The binder covers a mostly helical surface of an ArnR1-like winged helix-turn-helix domain-containing protein. Aromatic and methionine side chains near the target's C-terminus make up much of this surface, with charged residues among and around them.

Target sequence: MAKKRTRIDIVGDMLEAIQNKNGKIKPTHLMYKANLSHAQLKLYLDELIEKEMIEVVKNNKDNTYLIITETGDDFVQKWREMQGFEKSFGF

Starting nanobody (VHH): EVQLVESGGGLVQPGGSLTLSCAASGSLSRLPPAAWYRQAPGKKRELVAGISSDGRTKYMDSVKGRFTISRDNAKNSVYLQMNSLRAEDTAVYYCAAVILPDTPKLELNLYWGQGTLVTVSS

In silico complex, binder last:
């Protein structure tokens, strides 16, 4: 039975994917890297922008980019610490 | 603010049972990984049982088959059922959990309870 990602893990995957692209990513690339449907991208992106974990920037050609903020970086660090805590159980 | 509160400790005879509870205060999102640790006098704190965010469990060898960790996300609580207790189980038991408080900032932190004493003695 395939395991469903939790909301926290989806958010962590999204923010980590932006970090892995030097803090800046196109929305379509984020969808691919974080394994999101279009519906998931819309839902979680709206939340992350509202929570100030991502900023939206448009260039002169009206291309949209997503930039991780310091708040987003802090979340990824704490999310990784959570994963370390879980791994310490010895699975 | 968010706190973990343990309860259920006490004095019990060998072979007895106790159920420890760890309740998170406040309005919370889902309760991801959690664990019970214990510390006997003069000893290092040791992992007793853990439950992962996806529900997998792990136990230290000396408690396998006697202790059961469980989680109730609706009650924001983690439990440790302790059966067939032995003198060597005497310790202060601590719960630890990662909690996402229901706040605007998605502040994900590891929290520890204050501890509850379990004494197994004749």
């Amino acid at each position: 039975m395939a395991k469903k990602r939790t909301r926290i893990d989806i958010v962590g995957d999204m923010l980590e994917a932006i970090q892995n692209k030097n803090g800046k990513i196109k929305p379509t690339h984020l969808m691919y890297k974080a394994n999101l449907s279009h519906a998931q991208l819309k839902l979680y992106l709206d939340e992350l922008i509202e929570k100030e974990m991502i900023e939206v920037v448009k260039n002169n050609k009206d291309n949209t980019y997503l930039i991780i903020t310091e708040t987003g970086d802090d979340f990824v660090q704490k999310w990784r610490e959570m994963q370390g805590f879980e791994k310490s159980f010895g699975f | 603010e968010v706190q973990l509160v343990e309860s259920g400790g006490g004095l019990v005879q060998p072979g007895g049972s106790l159920t420890l509870s760890c309740a998170a205060s406040g309005s919370l999102s889902r309760l991801p990984p959690a664990a019970w640790y214990r510390q006997a006098p003069g000893k290092k704190r040791e992992l007793v049982a853990g439950i992962s965010s996806d529900g997998r469990t792990k136990y230290m060898d000396s408690v396998k088959g006697r202790f059961t960790i469980s989680r109730d996300n609706a009650k924001n609580s983690v439990y440790l059922q302790m059966n067939s207790l032995r003198a060597e189980d005497t310790a202060v038991y601590y719960c630890a959990a990662v909690i996402l408080p229901d706040t605007p900032k998605l502040e994900l932190n590891l929290y520890w309870g204050q501890g509850t004493l379990v004494t197994v003695s004749s």

Residues are numbered sequentially along each chain, without an antibody numbering scheme. All structures and binding outcomes are computed, and none has been measured. Each round edits the incumbent, the best design so far.

## Round 1: V98I/L110S

In CDR3, Val98 rests against target Met82 and Phe85, and Leu110 shares that phenylalanine. Predicted binding is reduced, so the starting design stays. The variant has no reliable pose. Isoleucine may crowd the site, or serine may give up nonpolar contact, but the effects cannot be separated.

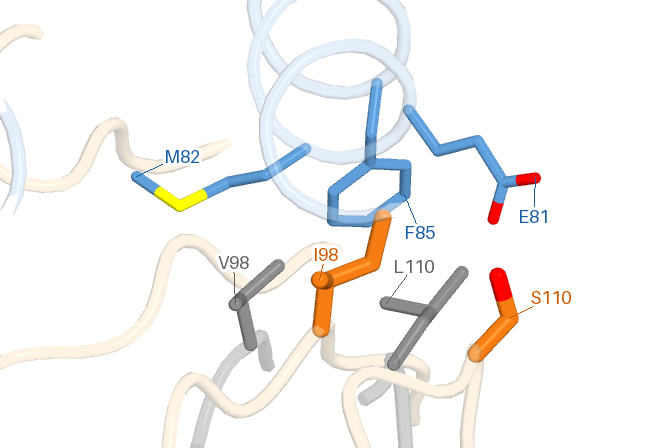
V98I/L110S beside target Glu81, Met82 and Phe85, with old side chains gray, new ones orange and target residues blue. Dashes in these pictures mark polar contacts in a single prediction; the discussion ignores those that don't recur across predictions.

## Round 2: N109Q

Asn109 in CDR3 hydrogen-bonds to target Lys78. Lengthening it to glutamine leaves predicted binding essentially unchanged, and the edit is dropped. That bond disappears, as does one from the binder's Pro104 backbone to target Lys51, suggesting that neither is essential.

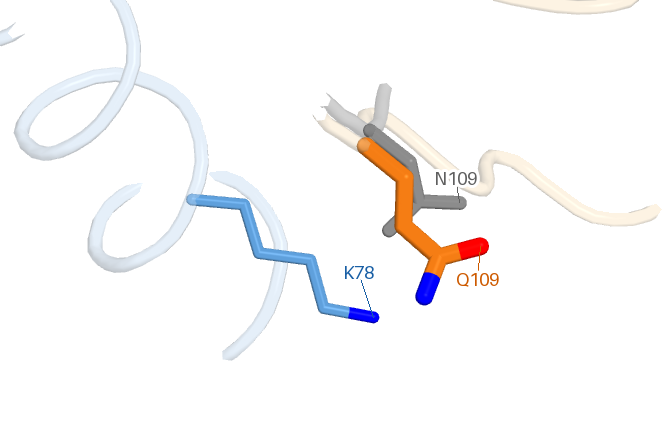
N109Q beside target Lys78.

## Round 3: S53T/P101I

Ser53 in CDR2 hydrogen-bonds to target Glu86 through both side chain and backbone, while Pro101 in CDR3 has no consistent contact. The modelled interaction gets much stronger, making this the incumbent.

Thr53 keeps only the backbone bond but packs against target Thr6. Ile101 finds no steady partner, yet neighboring Asp102 gains a salt bridge to target Arg7, and binder Pro32 reaches target Ile8. Removing proline may let CDR3 settle differently, although neither edit can be credited alone.

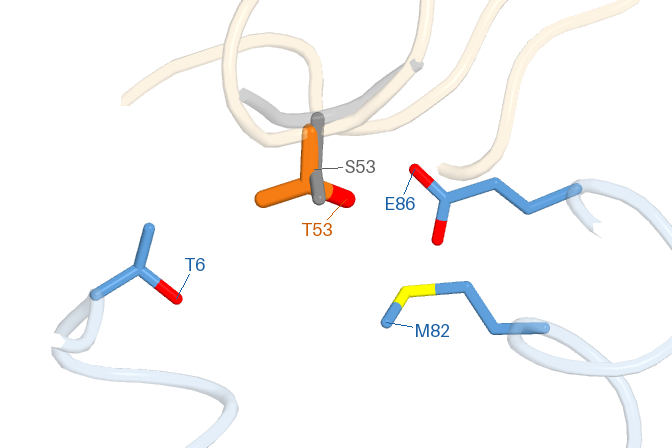
S53T beside target Thr6, Met82 and Glu86.

## Round 4: L106K

Leu106 in CDR3 lies against target Val11, Met53 and Phe75. Lysine is strongly disfavored by the calculation and is discarded. No dependable pose emerges, but burying a charge among these nonpolar groups is probably costly.

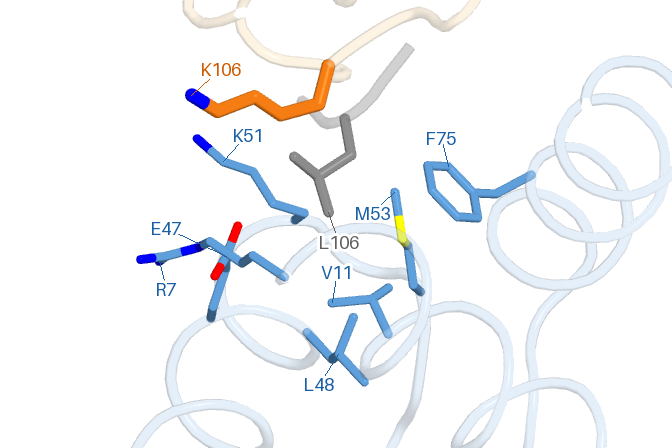
L106K near target Val11, Met53 and Phe75.

## Round 5: R56F/L106A

Arg56 in CDR2 touches target Phe91 and sits near the like-charged Lys3, while binder Leu106 covers target Val11, Met53 and Phe75. Predicted binding is sharply reduced, and the incumbent stands. The variant cannot be placed with confidence. Alanine may leave the leucine's site underfilled, though R56F could also contribute.

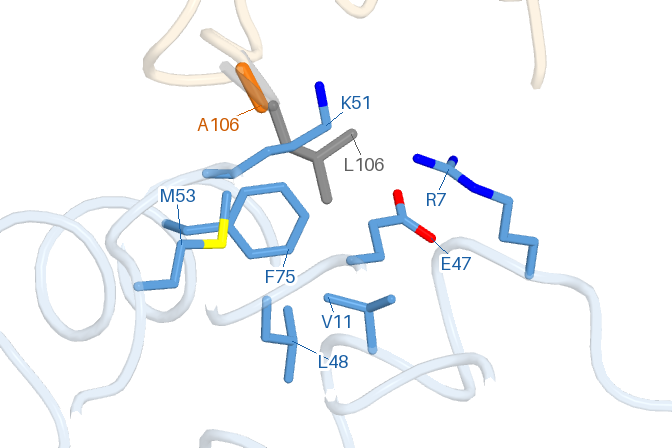
L106A near target Val11, Met53 and Phe75.

## Round 6: S52T

Ser52 in CDR2 contacts target Glu86 and Phe91. The calculation has no clear preference for threonine, so serine stays. Thr52 also reaches target Phe89 while binder Pro33 loses it, a trade that may cancel out.

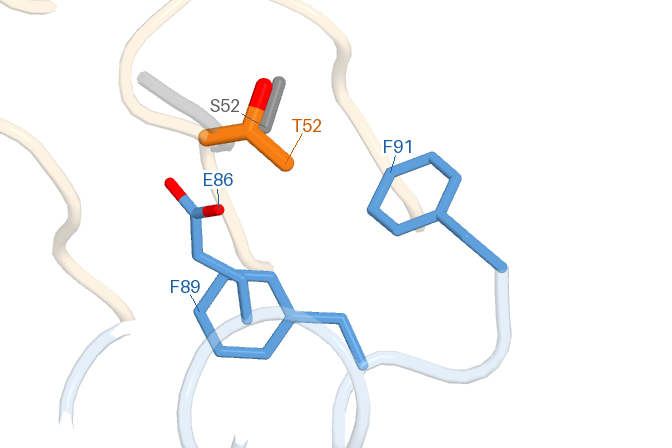
S52T beside target Glu86, Phe89 and Phe91.

## Round 7: P32L

Pro32 in CDR1 sits against target Ile8 and Met82. With leucine, predicted binding is improved, and the edit joins the incumbent.

Leu32 retains only the Met82 contact. Elsewhere, target Lys51 gains a salt bridge from binder Asp102 and a backbone hydrogen bond from binder Thr103, and binder Lys58 reaches target Gly90. Some packing against target Thr6 and Arg7 is lost. The benefit may come from a shift in how the loops sit.

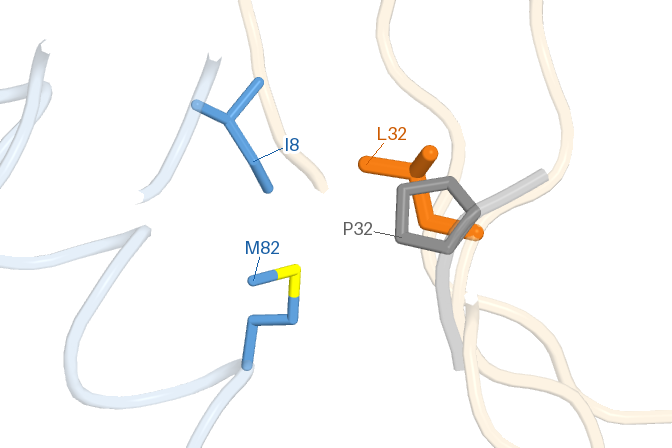
P32L beside target Ile8 and Met82.

## Round 8: S52T

In the new incumbent, Ser52 still touches target Glu86 and Phe91. Predicted binding is again about the same with threonine, which is not kept. Its partners match serine's, so the extra methyl group appears to add little.

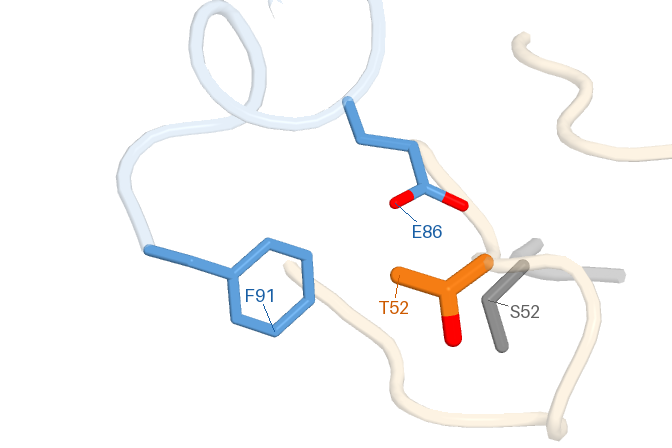
S52T beside target Glu86 and Phe91.

## Round 9: L108Y/L110F

In CDR3, Leu108 nestles among target Phe75, Lys78, Trp79 and Met82, and Leu110 meets target Phe85. The modelled interaction gets much weaker, and both leucines stay. The rings may be too bulky, but without a trustworthy pose the cause remains uncertain.

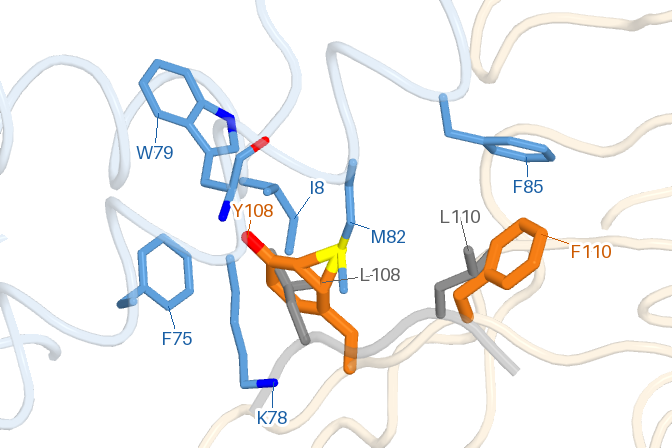
L108Y/L110F near target Phe75, Lys78, Trp79, Met82 and Phe85.

## Round 10: R56L

Arg56 in CDR2 leans on target Phe91. Leucine makes no appreciable difference to predicted binding and is not adopted. It touches the same ring, suggesting that this contact needs no positive charge.

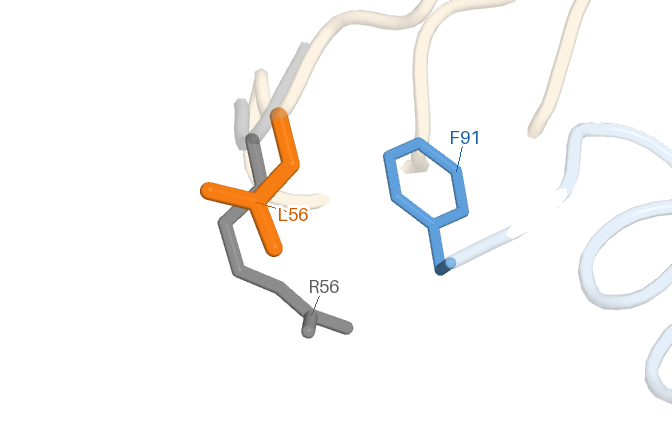
R56L beside target Phe91.

## Round 11: T57L

Thr57 in CDR2 only grazes target Phe91. The modelled interaction holds level, leaving the incumbent in place. Leucine is just as peripheral. Binder Thr53 gains a hydrogen bond to target Glu86, perhaps offset by lost packing at target Phe89 and Gly90.

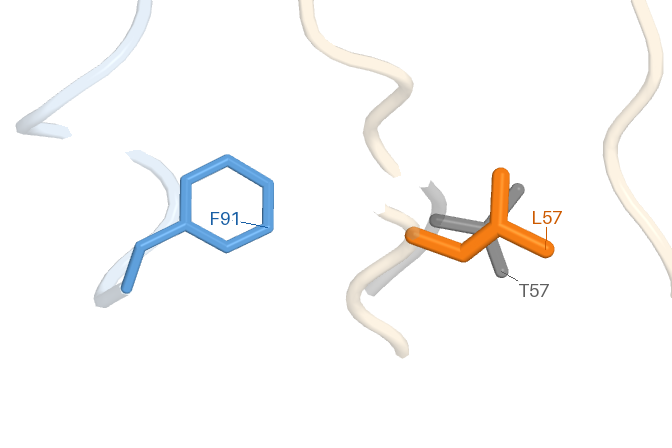
T57L beside target Phe91.

## Round 12: T103A

The backbone of Thr103 in CDR3 hydrogen-bonds to target Lys51. Alanine is neither favored nor disfavored by the calculation, so threonine remains. Ala103 has no lasting contact, but neighboring Asp102 takes over the backbone bond, and binder Lys105 pairs with target Glu52. The loop seems able to exchange polar contacts at little cost.

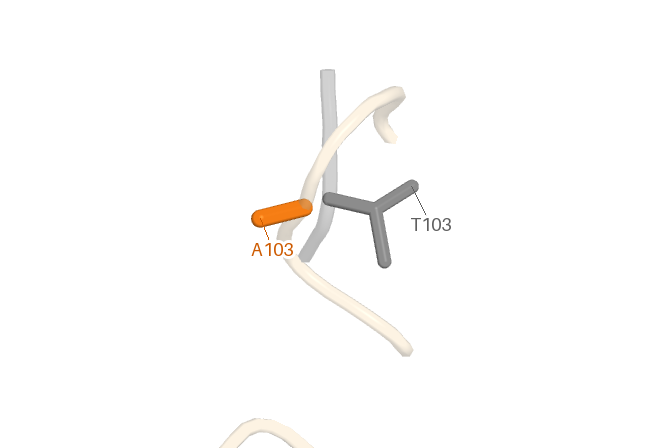
T103A, with no target residue close enough to be drawn.

## Round 13: T57Q

Binder Thr57, at the fringe of target Phe91, now becomes glutamine. Predicted binding is effectively unchanged, and the edit is set aside. Glutamine also just skims the ring, which may explain why polarity matters little here.

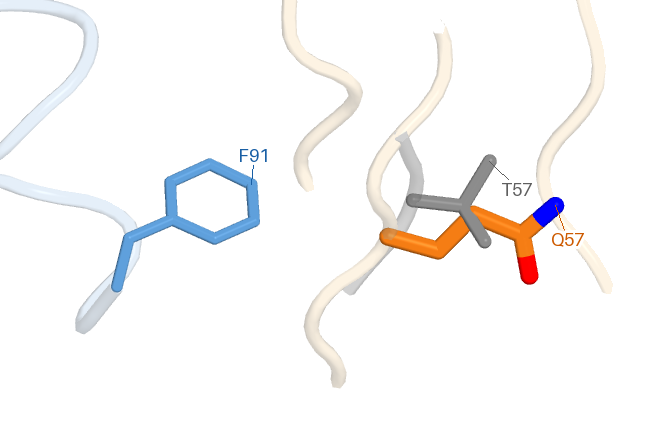
T57Q beside target Phe91.

## Round 14: L106N/N109T

In CDR3, Leu106 now contacts target Lys51, Met53 and Phe75, while Asn109 bonds to target Lys78. The calculation disfavors the pair, and the incumbent holds.

Asn106 loses Phe75, Thr109 has no stable partner, and binder Asp102 loses its salt bridge to target Arg7. Since the Lys78 bond seemed dispensable in round 2, poorer nonpolar packing at 106 is the likelier cause, though it is not isolated.

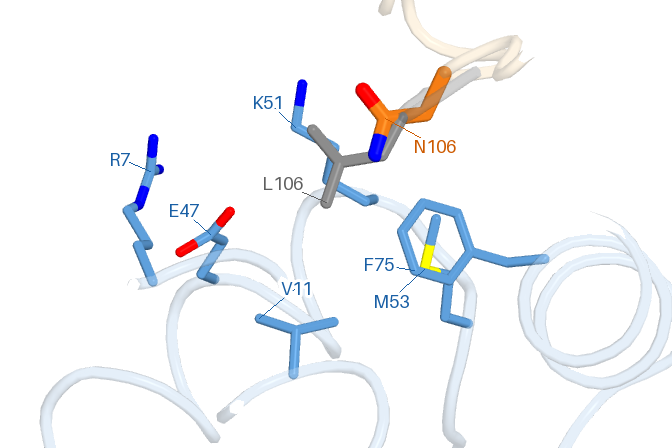
L106N near target Lys51, Met53 and Phe75.

## Round 15: L32E/L108Y

Leu32 in CDR1 touches target Met82, and Leu108 in CDR3 contacts target Phe75, Lys78, Trp79 and Met82. Predicted binding falls steeply, so neither edit is kept.

Glu32 makes no steady contact, and neighboring Pro33 loses Met82. Tyr108 trades target Lys78 for Ile8. A charge beside the nonpolar patch, an oversized ring within it, or both could be responsible.

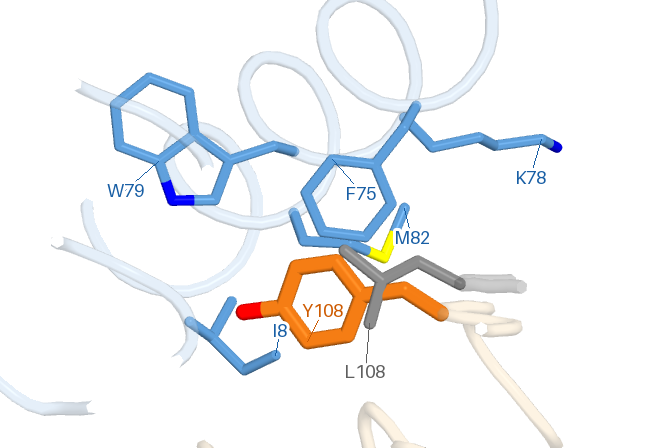
L108Y near target Ile8, Phe75, Lys78, Trp79 and Met82.

## Round 16: L108W

Binder Leu108 is edited alone in its site among target Phe75, Lys78, Trp79 and Met82. Tryptophan makes the modelled interaction much weaker and is rejected.

It hydrogen-bonds to the Lys78 backbone but loses Met82. Framework Tyr37 also parts from target Phe85, and binder Thr103 from target Lys51. The large ring probably disturbs the binder's seating, consistent with both tyrosine-containing variants.

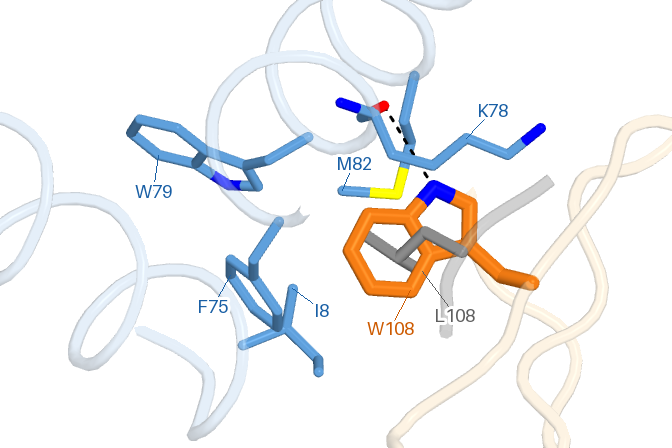
L108W near target Ile8, Phe75, Lys78, Trp79 and Met82.

## Round 17: T53H

Thr53 in CDR2 holds target Glu86 only through a backbone hydrogen bond. Histidine improves predicted binding and enters the incumbent.

His53 keeps that bond, packs against target Thr6, Asp9, Met82 and Glu86, and hydrogen-bonds to both acidic residues. Its polar ring appears to bridge the target's N-terminal and C-terminal helices, outweighing the contacts lost between binder Leu32 and target Met82 and between binder Pro33 and target Phe89.

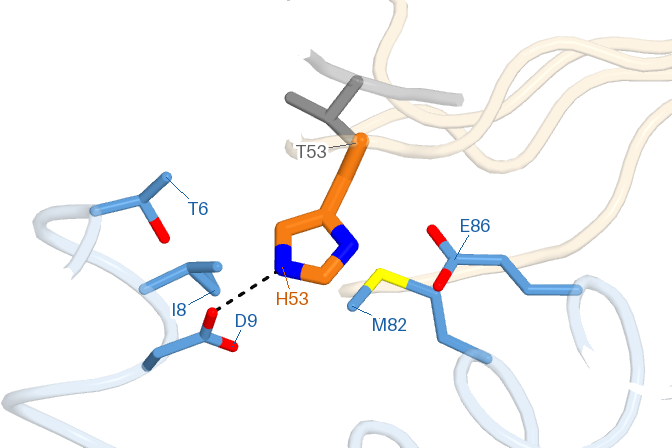
T53H near target Thr6, Asp9, Met82 and Glu86.

## The resulting design

The best design carries P32L/S53H/P101I. Its predicted binding is greatly improved over the start, and its interface is modelled with confidence.

Final sequence: EVQLVESGGGLVQPGGSLTLSCAASGSLSRLLPAAWYRQAPGKKRELVAGISHDGRTKYMDSVKGRFTISRDNAKNSVYLQMNSLRAEDTAVYYCAAVILIDTPKLELNLYWGQGTLVTVSS

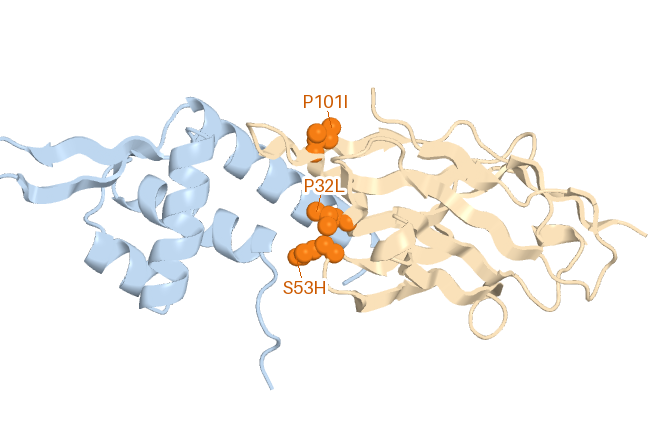
The final complex, with the target pale blue, the binder pale orange and side chains that differ from the start as orange spheres.

## What this target wants

The predictions favor medium-sized nonpolar side chains in CDR3: Leu106 against target Met53 and Phe75, and Leu108 against target Phe75, Lys78 and Trp79. Binder Val98 and Leu110 cover target Phe85 and are worth retaining, although they are edited only in pairs. Binder Pro33, Ala35, Leu47 and Lys58 extend the coverage along the target's C-terminal end, but their alternatives are untested.

Around this core, the calculation favors histidine at binder position 53, reaching target Asp9 and Glu86, and leucine over proline at 32. Ile101 is supported only together with S53T. The single edits at binder positions 52, 56, 57, 103 and 109 make little predicted difference.

The predictions argue against charged, polar or very small side chains at 106 and aromatic rings at 108, with the clearest evidence coming from L106K and L108W, each tested alone.